# Substitutions in a minibinder against a Romboutsia DUF5655 protein

The target is the DUF5655 domain-containing protein from Romboutsia.

Target sequence: MDSTAIYLKSKLNLNNFTLVKTTSNKFVAFKCLYKYTKCIYINIFDDYIEIKIDKVFDNKYFFNGIERLLISKKFFDNIDDSINYIQKNLAV

Starting minibinder sequence: EEVRNVDESPKEVYSRILKNRGGIRLLRAFRFRFDDDDDDDDDDVFVAFDVRRGGRRVVIVSRVKN

Here is the predicted structure of the unmutated complex.
């Protein structure tokens, strides 16, 4: 089990989001809603954290691109500073 | 809910699920992409398979290989 994933799960109430590690420094929390999937991308870099919030529509054909709506993007100096922002977005 | 990252391709995972070996039933599949600011050629694409196995839900994550 990845130590960052354990830390995130300890600090967050996931509210039925599924947290997935995709690469060594990238995580996504997703939850399937009625018409779209809400995705919270957590990208961890050496000196900063990037959080992207997306809505993904129409997963019928496993498409990329035009079926997504970027809601917001924010940068933080470290994971602890990002926790409240991530938690706010886990509320749906 | 259990999450598993696997080395199998999405096609291989999907084929294994369709054969229903071990009582696996596909509920949903989702594709997501991480855009890389450095280069347009190397986007990371993943498929998450939300499955039921023996009354439990498992999410299988597979990377689309370039």
């Amino acid at each position: 089990m990845d130590s960052t994933a354990i830390y995130l799960k300890s600090k967050l109430n996931l509210n039925n989001f599924t947290l997935v590690k995709t690469t060594s420094n990238k995580f996504v929390a997703f939850k399937c809603l009625y018409k779209y999937t809400k995705c919270i991308y957590i990208n961890i870099f050496d000196d900063y954290i990037e959080i992207k919030i997306d809505k993904v529509f129409d997963n019928k054909y496993f498409f990329n691109g035009i079926e997504r709506l970027l809601i917001s993007k924010k940068f933080f100096d470290n994971i602890d500073d990002s926790i409240n922002y991530i938690q706010k977005n886990l509320a749906v | 809910e259990e999450v598993r990252n696997v080395d199998e391709s999405p096609k291989e995972v999907y084929s294994r699920i369709l054969k229903n070996r071990g009582g696996i039933r596909l509920l949903r599949a989702f594709r997501f992409r991480f855009d890389d600011d450095d280069d347009d050629d190397d986007d990371d694409v993943f498929v998450a398979f939300d499955v039921r196995r023996g009354g439990r839900r498992v999410v299988i994550v597979s990377r689309v290989k370039n």

All structures and binding changes described here are computational predictions, not experimental observations.

## V45D

Binder Val45, on strand 3, has no consistent contact with the target. With aspartate there, the mutant is predicted to bind much more tightly and becomes the parent sequence. Asp45 makes no lasting contact either, but strand 2 gains some: binder Arg28 hydrogen-bonds to the backbone of target Leu33, while binder Arg31 and Arg33 settle against target Gly65 and Ile66, respectively. The effect looks indirect, perhaps a better seating of the sheet.

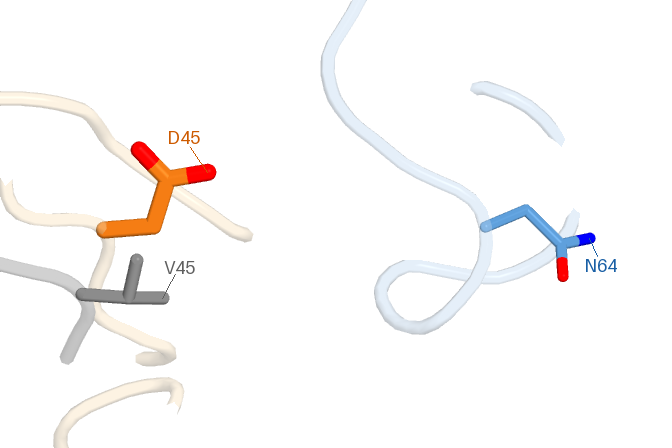
V45D near target Asn64, with the old side chain gray, the new one orange and target residues blue. Throughout, dashed lines are the polar contacts of just the one model drawn; the text goes by what most predictions agree on, which may be fewer bonds.

## V59A

On strand 4, binder Val59 rests against target Phe30. Shortening it to alanine is strongly disfavored by the calculation, which finds no reliable binding arrangement. The valine's methyl groups probably complete a hydrophobic patch or support the binder's fold.

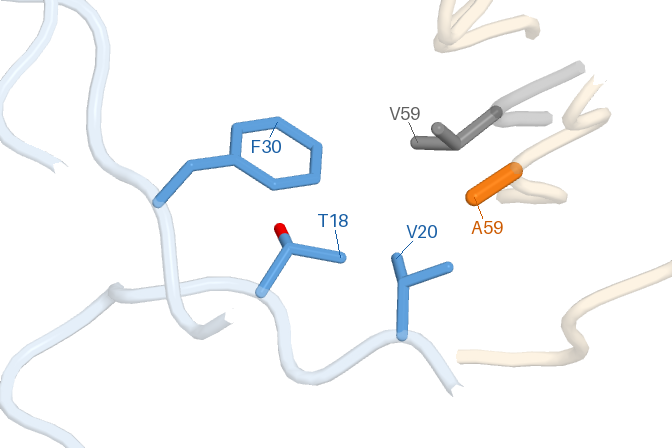
V59A beside target Thr18, Val20 and Phe30.

## N5V+D44E

Binder Asn5, on strand 1, hydrogen-bonds to the backbone of target Lys21, and binder Asp44, on strand 3, forms a salt bridge with target Lys26. The double mutant is expected to be a stronger binder, and both substitutions are carried forward. Val5 only grazes target Val20 and Lys21, whereas Glu44 keeps the salt bridge and adds a hydrogen bond to target Thr23. Its longer reach may help, although neither substitution is tested alone.

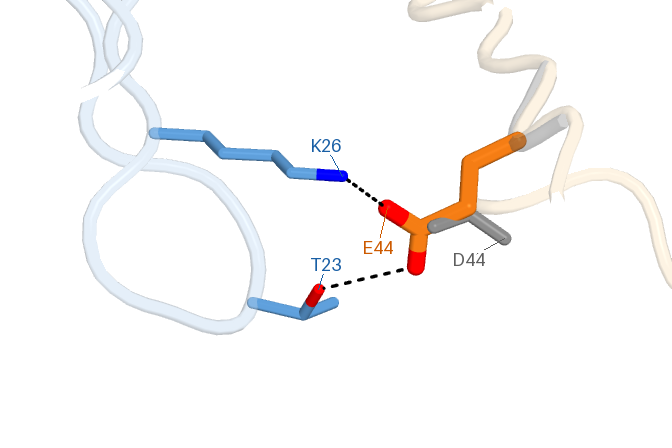
D44E with target Thr23 and Lys26.

## D37E

The binder's loop residue Asp37 pairs with target Lys52 and Lys73, close to the like-charged Glu50. Glutamate leaves predicted binding about the same and is not kept. It adds packing against Lys73 but presumably meets the same balance of attraction and repulsion.

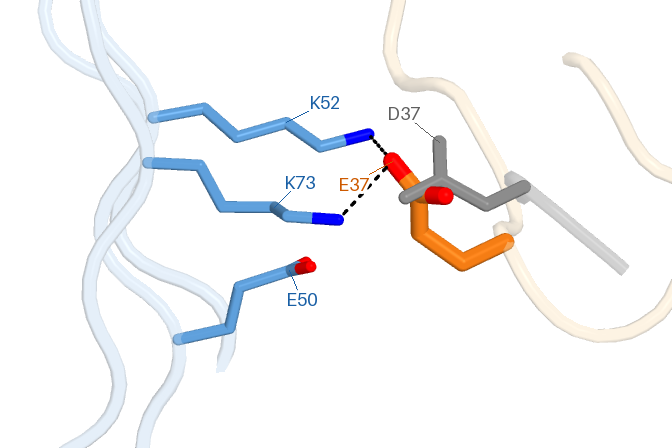
D37E among target Glu50, Lys52 and Lys73.

## Y14E+R31P

Tyr14, on the binder's helix, leans on target Phe63. Binder Arg31 hydrogen-bonds to the backbone of target Phe62 and Phe63 and lies along Phe62, Gly65 and Ile66. Replacing both is predicted to destabilize the complex severely. Glu14 loses touch with the target, Pro31 reaches only target Val56 and Ile66, and binder Arg33 comes off Ile66. Proline cannot donate the lost hydrogen bonds and suits a strand poorly, though removing the tyrosine ring may also matter.

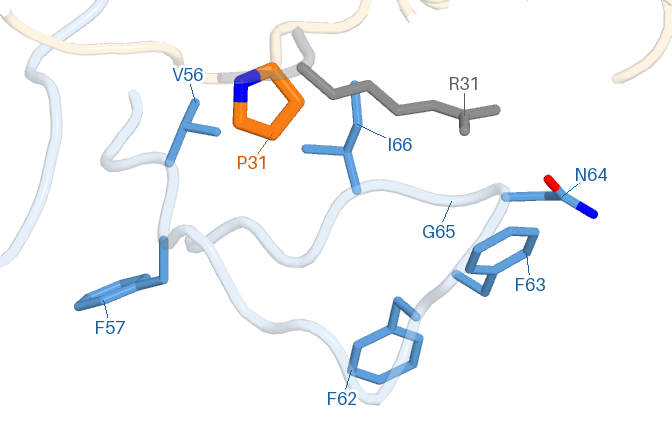
R31P with target Val56, Phe57 and the stretch from Phe62 to Ile66.

## R31V

Here binder Arg31 alone, with its bonds to the target backbone, is exchanged for valine. The mutant is predicted to bind far more weakly and cannot be placed on the target with confidence. Since valine is comfortable in strands, the loss points to arginine's length and hydrogen bonding.

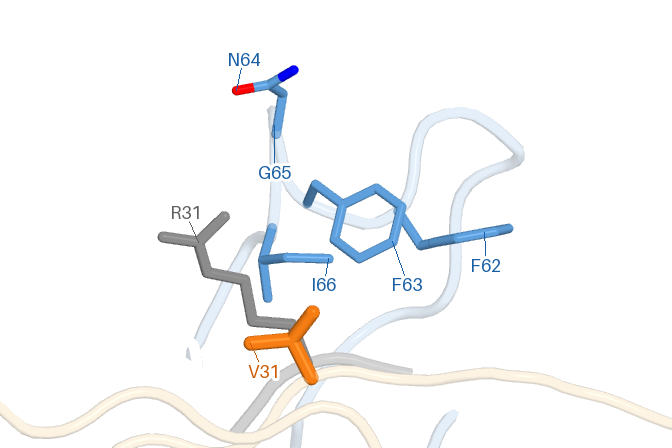
R31V beside target residues Phe62 through Ile66.

## F49Y

Binder Phe49, on strand 3, contacts target Phe62. The calculation has no real preference between it and tyrosine, so the parent sequence stands. Tyr49 makes the same contact, and its hydroxyl apparently adds little.

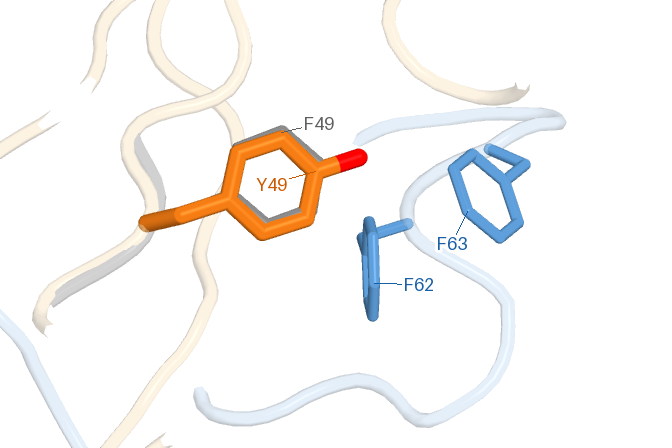
F49Y next to target Phe62 and Phe63.

## V5P+E44D

Binder Val5, which brushes target Val20 and Lys21, becomes proline, while binder Glu44, bonded to target Thr23 and Lys26, reverts to aspartate. The result is expected to be a weaker binder. Pro5 holds no contact, Asp44 hardly reaches Lys26, and binder Arg33 loses a backbone hydrogen bond to target Tyr41. A distorted first strand, the shorter acid or both could be responsible.

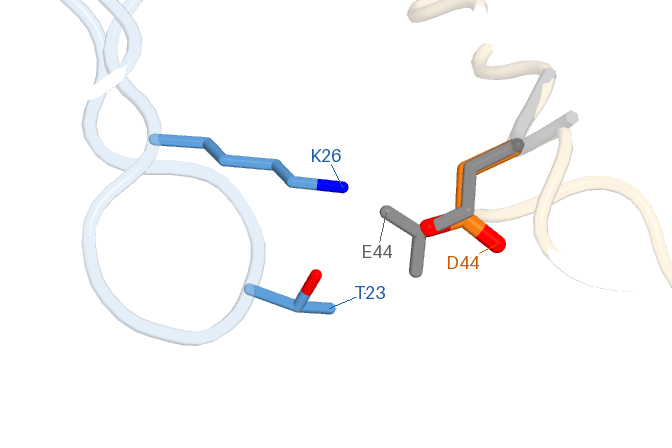
E44D with target Thr23 and Lys26.

## V47A+R63A

Binder Val47, on strand 3, sits against target Phe62, while binder Arg63, on strand 4, only skims target Thr23. The double alanine mutant is heavily disfavored by the calculation, and no dependable complex emerges. Lost hydrophobic bulk at position 47 is a plausible cause, but it cannot be separated from the loss of Arg63.

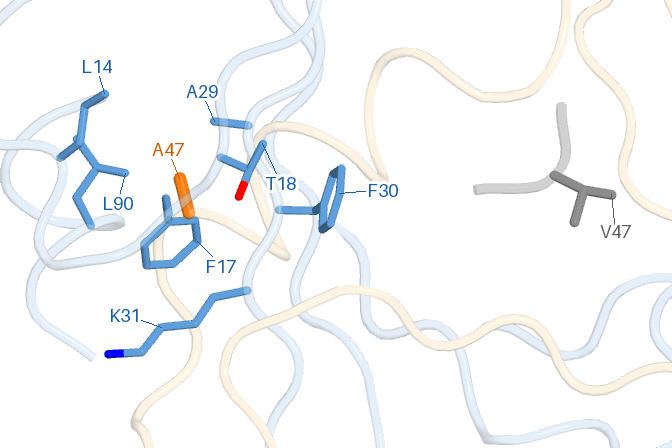
V47A laid onto the parent's pose, with target residues including Phe17, Thr18 and Phe30.

## R28W+R57T

Binder Arg28 lies against target Cys32 and bonds to the backbone of Leu33; binder Arg57, on strand 4, hydrogen-bonds to target Thr18. The mutant is predicted to bind about as tightly as the parent sequence, which is retained. Trp28 still covers Cys32, Thr57 disengages, and binder Phe30 trades target Cys32 for Cys39 and Val56. Either the hydrogen bonds matter little or the new packing offsets their loss.

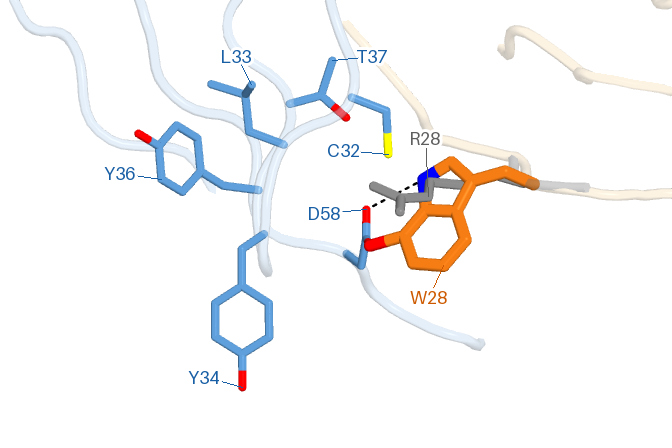
R28W with target Cys32, Leu33, Tyr36 and Asp58.

## Y14F+E44L

This pair removes the hydroxyl from binder Tyr14, which touches target Phe63, and the charge from binder Glu44, the partner of target Thr23 and Lys26. Computed binding hardly moves, and neither substitution is adopted. Phe14 stays on Phe63, Leu44 lies along Lys26, and binder Glu1 regains packing against target Thr18. A ring seems sufficient at position 14, and nonpolar contact may stand in for the salt bridge.

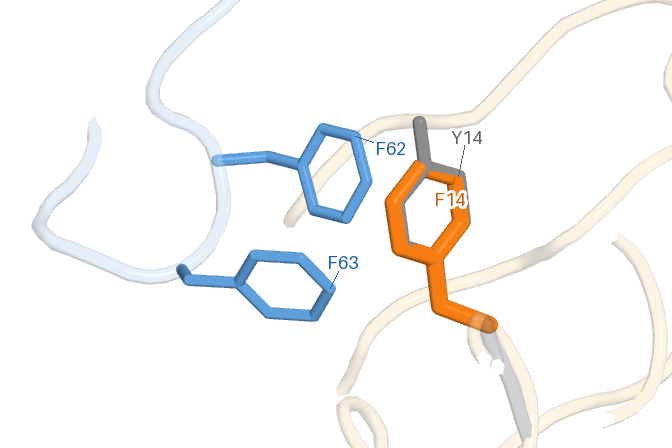
Y14F beside target Phe62 and Phe63.

## R31Q

Binder Arg31, which grips the target between Phe62 and Ile66, now becomes glutamine. This mutant is predicted to bind more weakly. Gln31 makes only glancing contact with target Val56, Phe63, Gly65 and Ile66, and binder Tyr14 slips off Phe63. Glutamine can donate hydrogen bonds, but is probably too short to reproduce those of arginine.

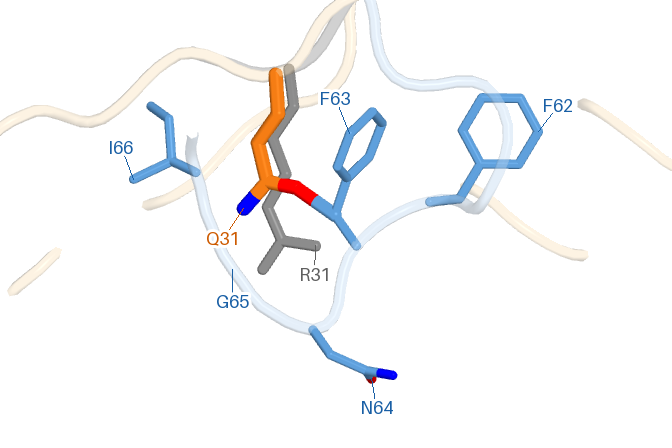
R31Q alongside target residues Phe62 through Ile66.

## A29W

The methyl of binder Ala29, on strand 2, meets target Phe62. Tryptophan is predicted neither to stabilize nor to destabilize the complex appreciably, so alanine stays. Trp29 reaches both Phe62 and Phe63, but binder Arg31 and Phe49 lose their packing against Phe62, suggesting an even trade.

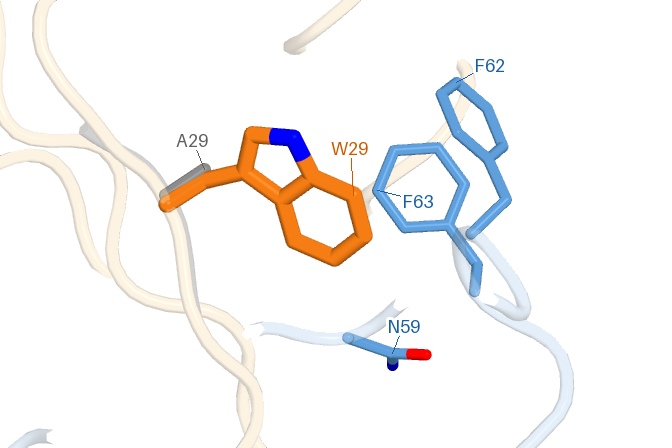
A29W near target Asn59, Phe62 and Phe63.

## E1N+F32M

The binder's terminal Glu1 hydrogen-bonds to target Thr18, and its Phe32, on strand 2, nestles among target Thr22, Val28 and Tyr41. The mutant is expected to be a much weaker binder. Asn1 lets go, while Met32 keeps Val28 and Tyr41 but exchanges Thr22 for target Phe30 and Cys39. Binder Phe34 and Arg57 also lose contacts with target Asn43 and Thr18, respectively. A flexible methionine may fill this surface less well than a flat ring, though E1N could contribute.

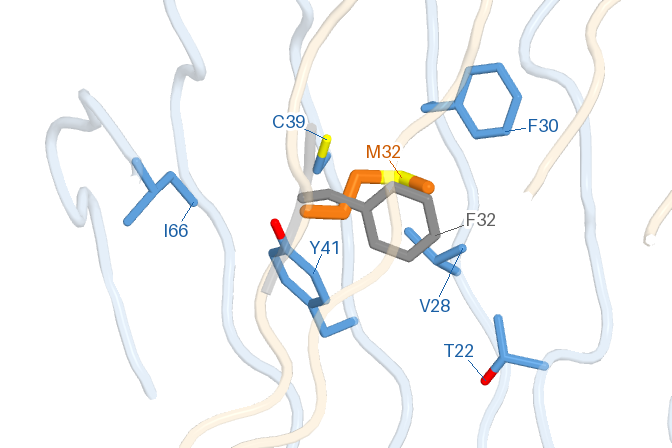
F32M among target Thr22, Val28, Phe30, Cys39 and Tyr41.

## G23A+D50I

Neither Gly23, in the binder's helix, nor Asp50, on its third strand, has a persistent target contact. Together the substitutions are predicted to stabilize the complex, and both enter the parent sequence. Ala23 stays off the target, Ile50 lightly touches target Phe30 and Cys32, and binder Arg57 loses its bond to target Thr18. These contacts explain little. Alanine may steady the helix, and isoleucine may suit the hydrophobic neighborhood better than a carboxylate.

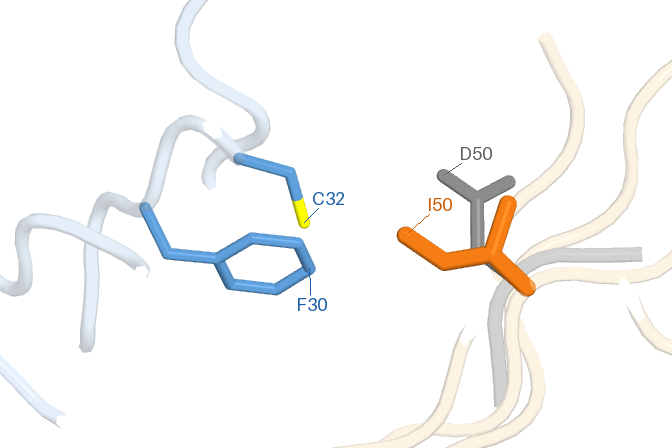
D50I next to target Phe30 and Cys32.

## A29F

Binder Ala29, still against target Phe62, is changed to phenylalanine. Expected binding is essentially unchanged, and the substitution is dropped. Phe29 contacts target Phe63 instead, while binder Arg31 loses its packing against Phe62, so added bulk again seems merely to redistribute contacts.

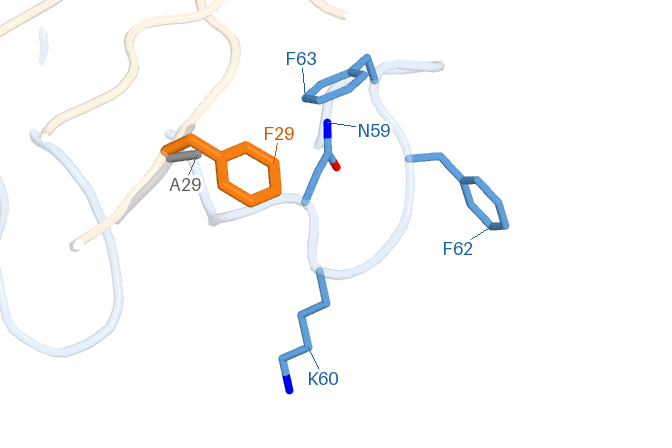
A29F with target Asn59, Lys60, Phe62 and Phe63.

## F30Y+R31M

On strand 2, binder Phe30 fits against target Phe30, Cys32 and Thr37, and its neighbor Arg31 bonds to the backbone of target Phe62 and Phe63. The calculation sharply disfavors this mutant and yields no trustworthy placement. Methionine lacks arginine's hydrogen-bond donors, which fits the other losses at position 31, but a hydroxyl in the largely nonpolar patch could also be costly.

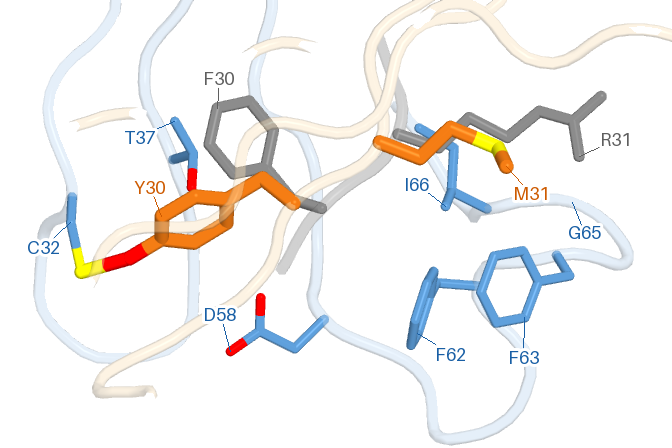
F30Y+R31M with target Cys32, Thr37, Asp58, Phe62, Phe63 and Ile66.

## The final design and what the target wants

The best design carries N5V+G23A+D44E+V45D+D50I and is predicted to bind much more tightly than the starting sequence, with a confidently modelled interface.

Final sequence: EEVRVVDESPKEVYSRILKNRGAIRLLRAFRFRFDDDDDDDDDEDFVAFIVRRGGRRVVIVSRVKN

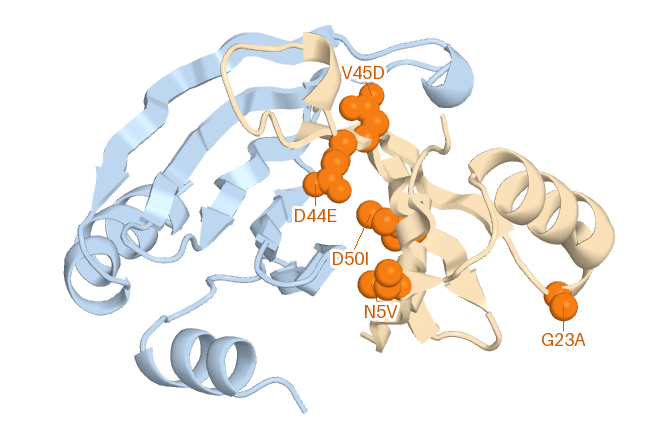
The final complex, with the target pale blue, the binder pale orange and side chains that differ from the start as orange spheres.

The predictions favor an interface built on binder strand 2. Position 31 calls for arginine, which reaches the backbone of target Phe62 and Phe63; valine and glutamine are disfavored alone, as are the pairs containing proline or methionine. Binder Phe30, Phe32 and Phe34 cover the target's sheet, while binder Arg33 makes backbone hydrogen bonds with target Tyr41 and Arg68, and binder Asp35 pairs with target Lys52 and Arg68.

Around that strand, the favored designs keep hydrophobic support: a ring at binder position 14 against target Phe63, binder Val47 and a ring at 49 against target Phe62, and binder Val59 against target Phe30. Binder position 44 accepts glutamate or, alongside Y14F, leucine. The computed gains come from the margins, most clearly from aspartate at binder position 45, which has no steady contact of its own. Larger rings at position 29 bring no predicted benefit, and the calculations argue against shrinking Val59 and, from paired substitutions only, against trimming Val47, replacing the strand 2 phenylalanines or putting proline in the strands.